# Side-chain replacements in a minibinder against a Knr4/Smi1-like protein

The target was a Knr4/Smi1-like domain-containing protein from Alphaproteobacteria.

Target sequence: MTYEYLKQFIPGGSEVNDNWFLPLKSEEIVTAEQKLGVNFPSQLRSFYQEIGFGMLRSPEIPPAGYEFYNNNEILPPLVVAHFSKEIIRFRTETIEGPAECEDHWMSNATLEMLEPGDLPFFEIGDSSRFLIMRPASHDPNAVWTPSHIKIEDSFERFIWRLYYESPWFYDDIIEAHYNKSRLS

Starting binder: KRKWSREEKFKIFKVFFRLAYIVASSDFDDDPDDYLEYVERVLEAIGKQDPELFEELLDFFDNYFPDFFDF

Structure prediction before any mutation:
Amino acid sequence: MTYEYLKQFIPGGSEVNDNWFLPLKSEEIVTAEQKLGVNFPSQLRSFYQEIGFGMLRSPEIPPAGYEFYNNNEILPPLVVAHFSKEIIRFRTETIEGPAECEDHWMSNATLEMLEPGDLPFFEIGDSSRFLIMRPASHDPNAVWTPSHIKIEDSFERFIWRLYYESPWFYDDIIEAHYNKSRLS
Amino acid sequence: KRKWSREEKFKIFKVFFRLAYIVASSDFDDDPDDYLEYVERVLEAIGKQDPELFEELLDFFDNYFPDFFDF
């Protein structure tokens, strides 16, 4: 099993603030794919099947004032489907600020960078900043920023590095694209 | 199986608040049944792991989304 090392966290780890995942039924994955009109990239689909969705933390302790930075979420498939429809609505409707129904978690700055077909599957901390996959691209299992800079060639490797190493590889990319930390 | 910590409970509440907000907004996708069945199944899984948190989540839905499971 590709994600065997994460099964110990279903439904939660043995320690406080450990990783946790909730399992999914195949029907929930299929329903989300039907709403999307495409299948999830194979490595993400396998993650949903083998593990589910939830919170993936890296082993590094975040600095004071950044405690939420390590609370990353692998979004459930129906939320991914909903967010992907919000991208289409944002691109096809004249709107200012949040959608008129105010039914979104992505910032307008993020939505402005995204294109139809982008799959926001991962929230970076509790920040409303997302990473995406692009199932129609030549690299459907790669992980990208909303501005389409590739951060990892493979979702499997992205998950492995986040768990075993450090979030610093995506912190550098976040700095380059969101530019929020230069004030600290 | 261990019960979830207070911090883990707050993270789970974030997930359910997001799902409940999506359902309650009745966005352009007018079929809430897919989301409701999903939420009910996840609540069932939580109830097996942490029955106290399950009751807290049911209270949350009763107080802030009273018709959440009634469509």

All structures and changes in binding described here were predicted by computation, and none was measured.

## Mutant 1: Asp31Glu

Replacing binder Asp31 with glutamate gave a poorer predicted binder than the starting design, which remained the reference. This loop aspartate had no stable contact with the target, and the mutant could not be placed reliably, so the contacts did not explain the cost of one extra methylene.

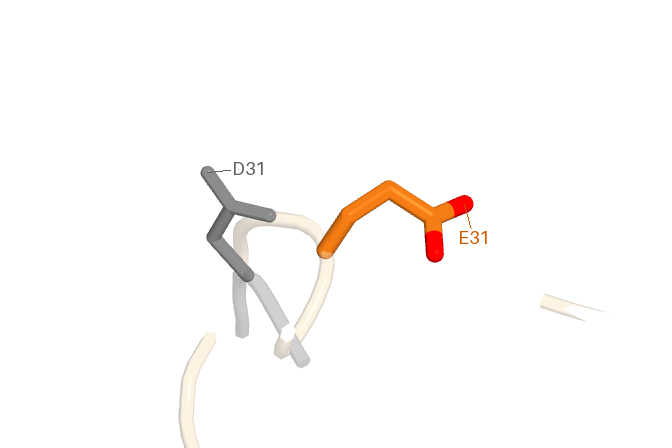
Asp31Glu laid onto the reference pose, with the old side chain gray and the new one orange; target residues, blue in other close-ups, were too distant to draw. Each close-up shows one of several predicted models, with close polar atoms joined by dashes; the text counts only contacts that most of the models share.

## Mutant 2: Val15Leu

The predicted effect of Val15Leu, in the binder's first helix, was negative, and valine stayed. It had only grazed target Trp20, Phe53 and Glu73, yet the larger leucine yielded no trustworthy model of the complex. The space may have been too tight for a side chain that branches farther from the backbone.

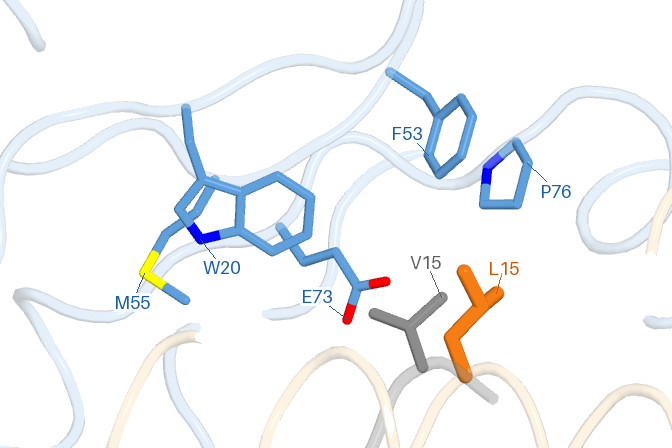
Val15Leu among target Trp20, Phe53, Met55, Glu73 and Pro76.

## Mutant 3: Ala45Glu

Ala45Glu, in the second helix, was predicted to stabilize the complex and became the reference. Alanine had made no lasting contact, whereas glutamate reached target Pro23. The benefit may have come from laying its methylenes against the proline ring, since no salt bridge appeared.

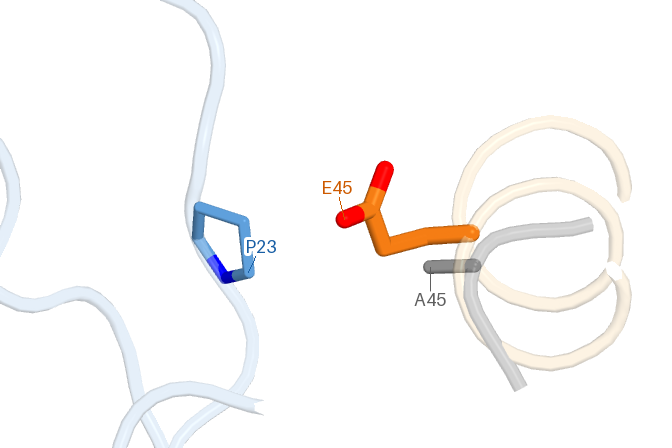
Ala45Glu beside target Pro23.

## Mutant 4: Lys1Arg/Lys3Ser/Asp30Ser/Tyr38Glu

Lys1Arg/Lys3Ser/Asp30Ser/Tyr38Glu was far inferior by the score and was discarded. No dependable binding mode emerged. In the reference, the two binder lysines had contributed little contact, but Asp30 had formed salt bridges with target Lys35 and Lys85, and Tyr38 had rested on target Leu24, Glu28, Pro76 and Leu78. A carboxylate on that largely hydrophobic patch, beside another acid, was a plausible cause, though its effect could not be separated from the other replacements.

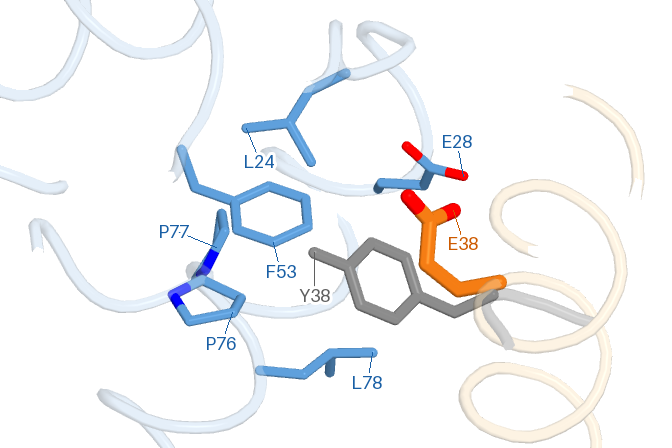
Tyr38Glu laid onto the reference pose, near target Leu24, Glu28, Phe53, Pro76 and Leu78.

## Mutant 5: Glu7Gln/Lys11Asp/Ile12Leu/Gln49Arg

Glu7Gln/Lys11Asp/Ile12Leu/Gln49Arg was expected to be a much stronger binder, and all four replacements were carried forward. In the first helix, Lys11 had paired with target Asp126 and touched Met55 and Asn71. Asp11 kept the Met55 contact, hydrogen-bonded to target Trp20 and took over the salt bridge to target Arg57 from binder Glu7. The neutral Gln7 lay against target Asp18 and Arg57.

Binder Leu12 stayed on target Trp20, and Arg49 settled against target Pro11. Near the binder's N-terminus, Trp4 gained contacts with target Pro11 and Leu22, and Ser5 a hydrogen bond to target Asp18. Moving the acid one helical turn may have seated this end better, but no replacement was tested alone.

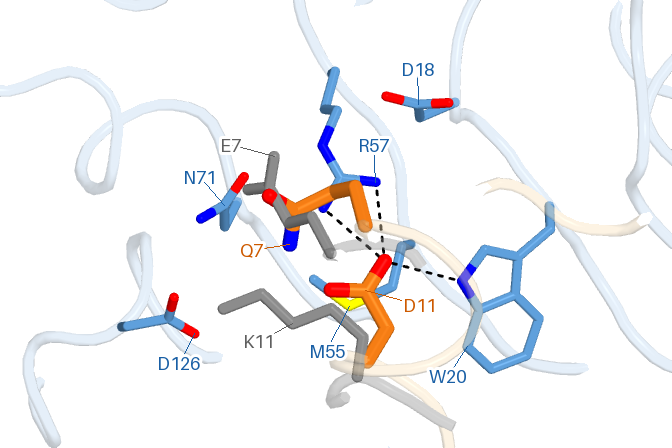
Lys11Asp and Glu7Gln with target Asp18, Trp20, Met55, Arg57, Asn71 and Asp126.

## Mutant 6: Lys1Asn/Arg2Tyr/Glu8Gln/Tyr35Lys

Lys1Asn/Arg2Tyr/Glu8Gln/Tyr35Lys was predicted to destabilize the complex, so the reference stood. Binder Arg2 had run along target Gly13 to Glu15 and hydrogen-bonded to the backbone, while tyrosine only brushed Glu15. Binder Tyr35 had leaned on target Lys35 and Leu78, and its lysine replacement held neither, perhaps because like charges repelled. Either loss could have mattered. Binder Gln8 remained against target Asp18 and Trp20, and position 1 stayed out of contact.

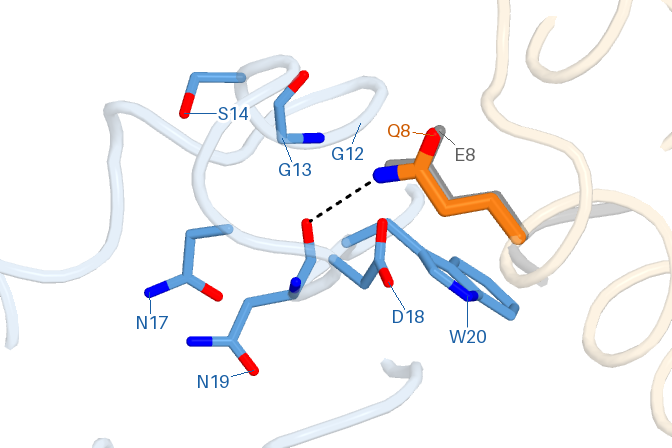
Glu8Gln near target Gly13, Asp18, Asn19 and Trp20.

## Mutant 7: Arg18Ile

Arg18Ile had a strongly negative predicted effect and was rejected. From the first helix, arginine had bridged target Glu73 and Glu123 while lying against Val79 and Trp105. A short, uncharged isoleucine cannot pair with either acid, which probably explained why the mutant found no convincing position on the target.

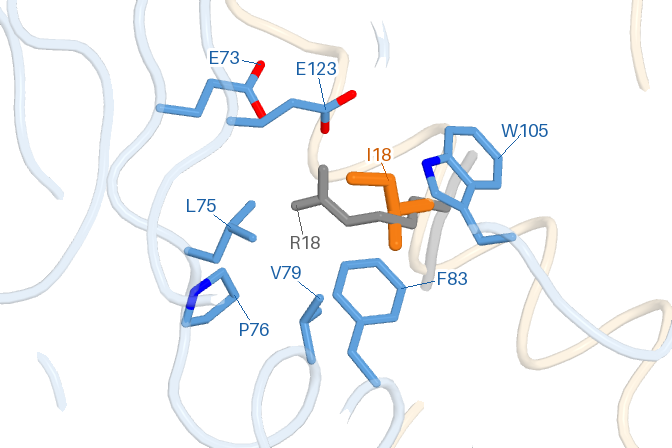
Arg18Ile among target Glu73, Val79, Phe83, Trp105 and Glu123.

## Mutant 8: Arg2Lys/Ser5Thr/Glu8Gln/Phe28Asp

With Arg2Lys/Ser5Thr/Glu8Gln/Phe28Asp, predicted binding was essentially unchanged, and the reference was retained. Binder Lys2 still hydrogen-bonded to target backbone, now at Gly13, and Thr5 preserved the bond to target Asp18. Gln8 removed a negative charge near that aspartate and switched its backbone partners from target Gly13 to Asp18 and Asn19. Neither residue at binder position 28 engaged the target. The replacements may have been individually harmless, or may have offset one another.

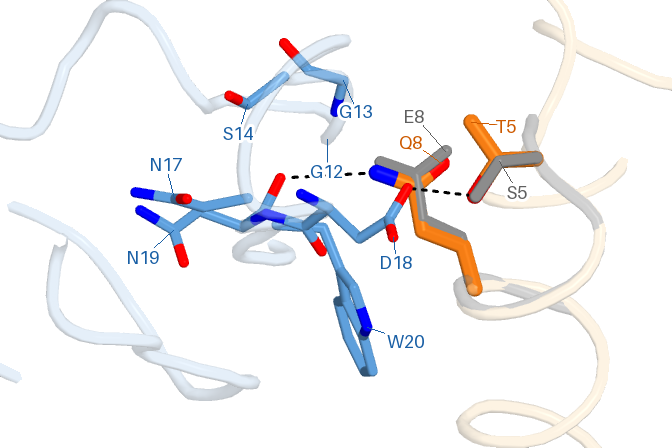
Glu8Gln and Ser5Thr near target Gly13, Asp18, Asn19 and Trp20.

## Mutant 9: Tyr21Ser/Gly47Lys

Tyr21Ser/Gly47Lys was superior by the score and took over as the reference. The contacts offered little explanation: binder Tyr21 had touched target Trp105, and neither new residue made a persistent contact. Elsewhere, binder Val42 met target Phe53, while Gln7 and Tyr35 lost target Arg57 and Lys35, respectively. Replacing a flexible glycine could have steadied the second helix, but that replacement was not isolated.

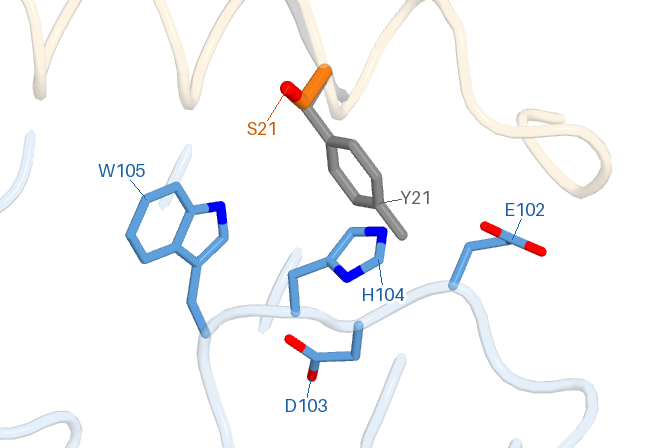
Tyr21Ser beside target Glu102, Asp103, His104 and Trp105.

## Mutant 10: Ile22Thr

Ile22Thr produced a far poorer predicted binder and was dropped. Isoleucine, in the first helix, had covered target Val79 and His82, while threonine reached only His82. Binder Arg18 also lost target Phe83, although Val15 drew closer to target Phe53 and Glu73. Both isoleucine and threonine are beta-branched, so the penalty likely reflected less hydrophobic bulk and a hydroxyl in a nonpolar setting.

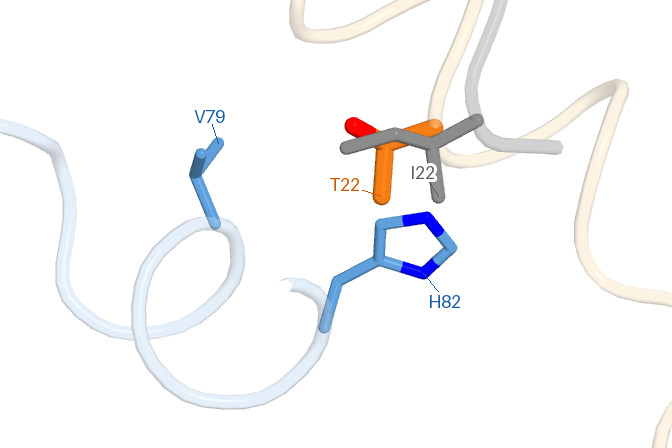
Ile22Thr with target Val79 and His82.

## Mutant 11: Leu12Ile/Arg49Ser

The predicted effect of Leu12Ile/Arg49Ser was positive, making it the new reference. Position 12 returned to its original isoleucine, still on target Trp20, and Ser49 touched target Pro11 as arginine had. The contacts changed elsewhere: binder Gln7 regained target Arg57 and Ile46 reached target Leu22, while Ile22 lost target Val79. A subtle improvement in fit was possible, with neither replacement clearly responsible.

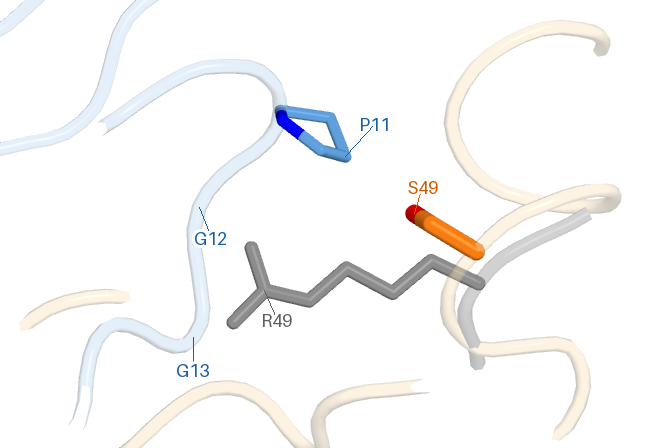
Arg49Ser next to target Pro11, Gly12 and Gly13.

## Mutant 12: Asp11Glu/Asp30Asn/Asp34Ser/Glu45Phe

Asp11Glu/Asp30Asn/Asp34Ser/Glu45Phe was predicted to destabilize the complex severely and was not kept. Despite retaining its charge, binder Glu11 lost the links to target Trp20 and Arg57. Neutralizing binder Asp30 and Asp34 removed their salt bridges to target Lys35, along with Asp30's bridge to Lys85. Phe45 found target Trp20 and Leu22, but the binder shifted and its Arg2 left target Gly13 and Ser14. The new aromatic packing apparently could not make up for the lost polar interactions.

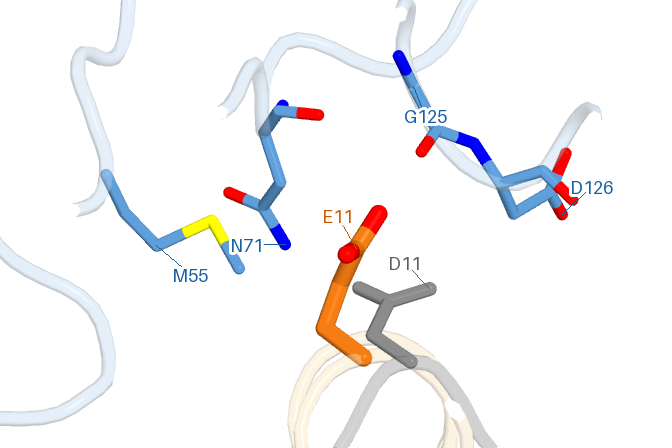
Asp11Glu, with the old binder laid onto the new pose, near target Met55, Asn71, Gly125 and Asp126.

## Mutant 13: Asp31Glu

On the current reference, Asp31Glu was expected to give a much weaker binder, and aspartate stayed. The longer side chain turned a glancing contact with target Lys35 into a salt bridge. However, binder Asp30 stopped packing against that lysine, Asp27 lost its bridge to target Arg89, and Asp11 its hydrogen bond to target Trp20. The new ion pair may have come at the price of disturbing the acidic loop.

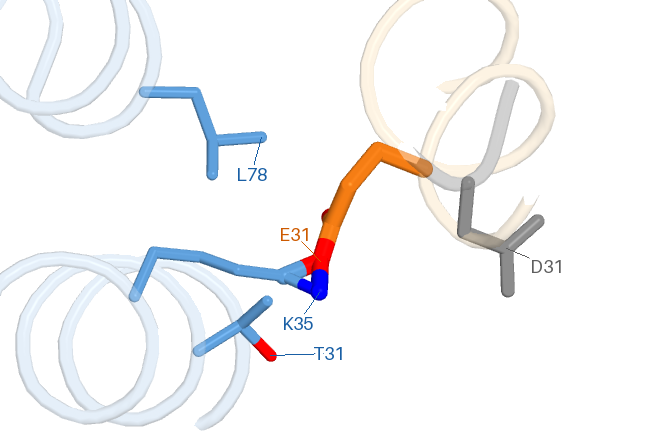
Asp31Glu with target Thr31, Lys35 and Leu78.

## Mutant 14: Leu19Met/Tyr38Ala

Leu19Met/Tyr38Ala was inferior by the score, leaving the reference in place. Binder Tyr38 had spanned target Leu24, Glu28, Phe53, Pro76 and Leu78, a surface that alanine hardly reached. Met19 sat more loosely on target Val79 than leucine had, and binder Arg41 lost its bond to the target Pro23 backbone. Removing the ring seemed the larger loss, though methionine may have contributed.

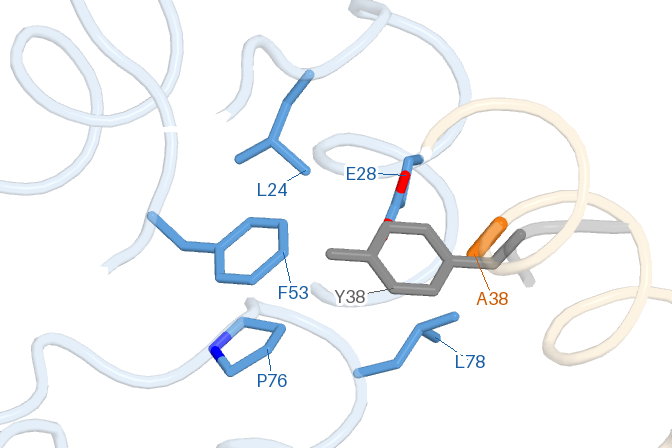
Tyr38Ala against target Leu24, Glu28, Phe53, Pro76 and Leu78.

## Mutant 15: Ser5His/Asp11Asn/Lys14Ser/Arg18Lys

Ser5His/Asp11Asn/Lys14Ser/Arg18Lys was a much poorer predicted binder and was set aside. Binder Lys18 maintained the bridges to target Glu73 and Glu123, but Ser14 lost those that lysine had made to target Glu123 and Asp126. Asn11 neither paired with target Arg57 nor hydrogen-bonded to Trp20, and His5 gave up the bond to target Asp18. These combined losses probably mattered, and they left open whether lysine alone could serve at position 18.

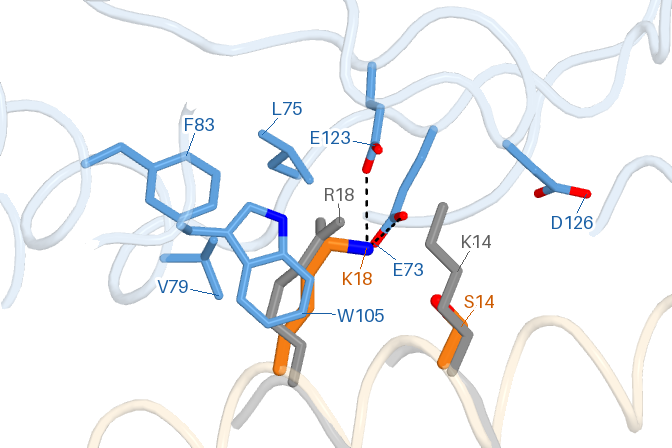
Arg18Lys and Lys14Ser with target Glu73, Trp105, Glu123 and Asp126.

## Mutant 16: Arg41Asn

A weaker binder was expected from Arg41Asn, so arginine was kept in the second helix. It had formed a salt bridge with target Glu28 and a hydrogen bond to the Pro23 backbone. Asparagine hydrogen-bonded to target Lys25 and Glu28 instead, which suggested that neutral bonds were no full substitute for arginine's charge and reach.

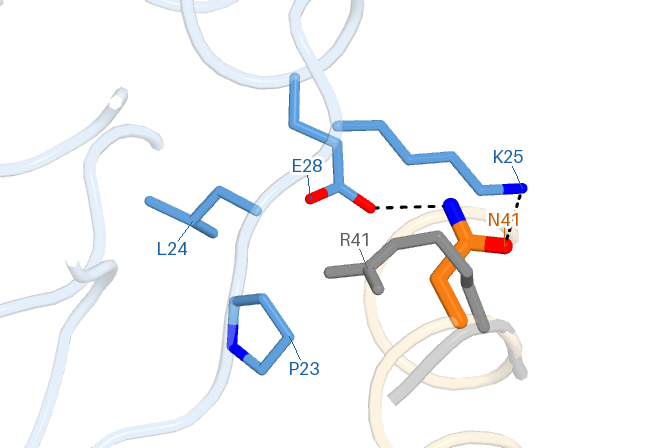
Arg41Asn beside target Pro23, Leu24, Lys25 and Glu28.

## Mutant 17: Asp11Lys/Val15Ala

For Asp11Lys/Val15Ala the predicted effect was strongly negative, and the reference held. Binder Lys11 bridged target Glu73 and Asp126 but abandoned Trp20 and Arg57, and Ala15 lost valine's packing against target Trp20 and Phe53. The contacts that binder Trp4 and Ser5 had gained in mutant 5 also disappeared. This fitted a role for Asp11 in positioning the binder's N-terminal end, although the smaller residue at 15 could have shared the blame.

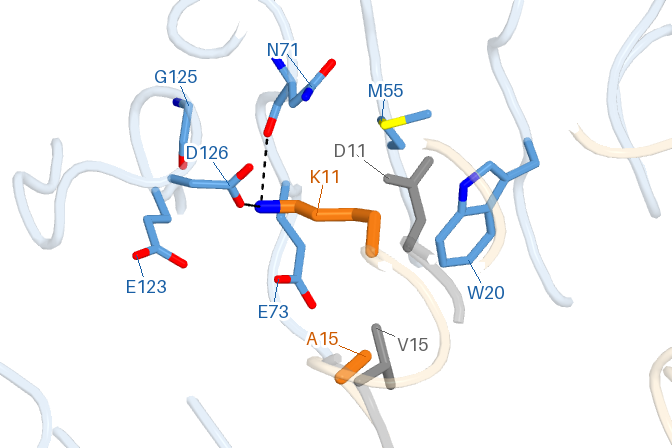
Asp11Lys and Val15Ala with target Trp20, Met55, Asn71, Glu73 and Asp126.

## The best design and what the target favored

Mutant 11 was the best overall and a far better predicted binder than the start, from which it differed by Glu7Gln/Lys11Asp/Tyr21Ser/Ala45Glu/Gly47Lys/Gln49Ser.

Final binder: KRKWSRQEKFDIFKVFFRLASIVASSDFDDDPDDYLEYVERVLEEIKKSDPELFEELLDFFDNYFPDFFDF

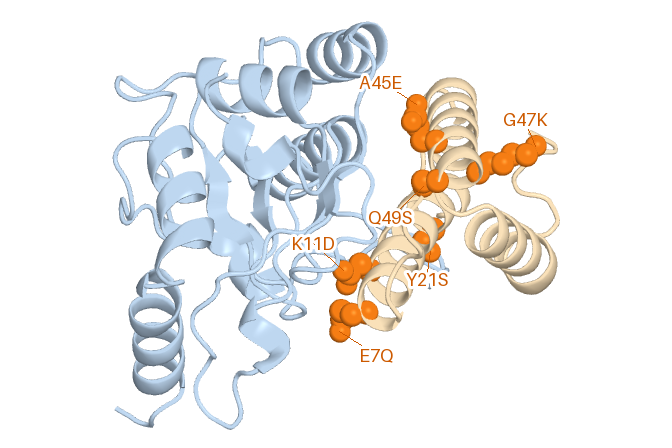
The final complex, with the target pale blue, the binder pale orange and side chains that differ from the start as orange spheres.

On the binder's first helix, the predictions favored precisely placed charges: aspartate at 11 for target Trp20 and Arg57, lysine at 14 for target Glu123 and Asp126, and arginine at 18 for target Glu73 and Glu123. Only Arg18 was tested alone. Between and beyond these charges, they favored medium-sized hydrophobic residues: Ile12 and Val15 on target Trp20, Leu19 on target Val79, and Ile22 on target His82.

Farther along, the preferred binder presented Asp27, Asp30 and Asp34 to the basic patch formed by target Lys35, Lys85 and Arg89. It also kept an aromatic ring at 38 over the surface around target Pro76, and arginine at 41 against target Glu28. Glutamate was preferred to alanine at binder position 45, and the N-terminal end accepted a set of conservative replacements.

The predictions argued against leucine at binder position 15, threonine at 22, glutamate at 31 and uncharged replacements at 18 or 41. They also disfavored every combination that removed Asp11 or Tyr38. New salt bridges or hydrogen bonds were no guarantee of better predicted binding when they displaced existing interactions.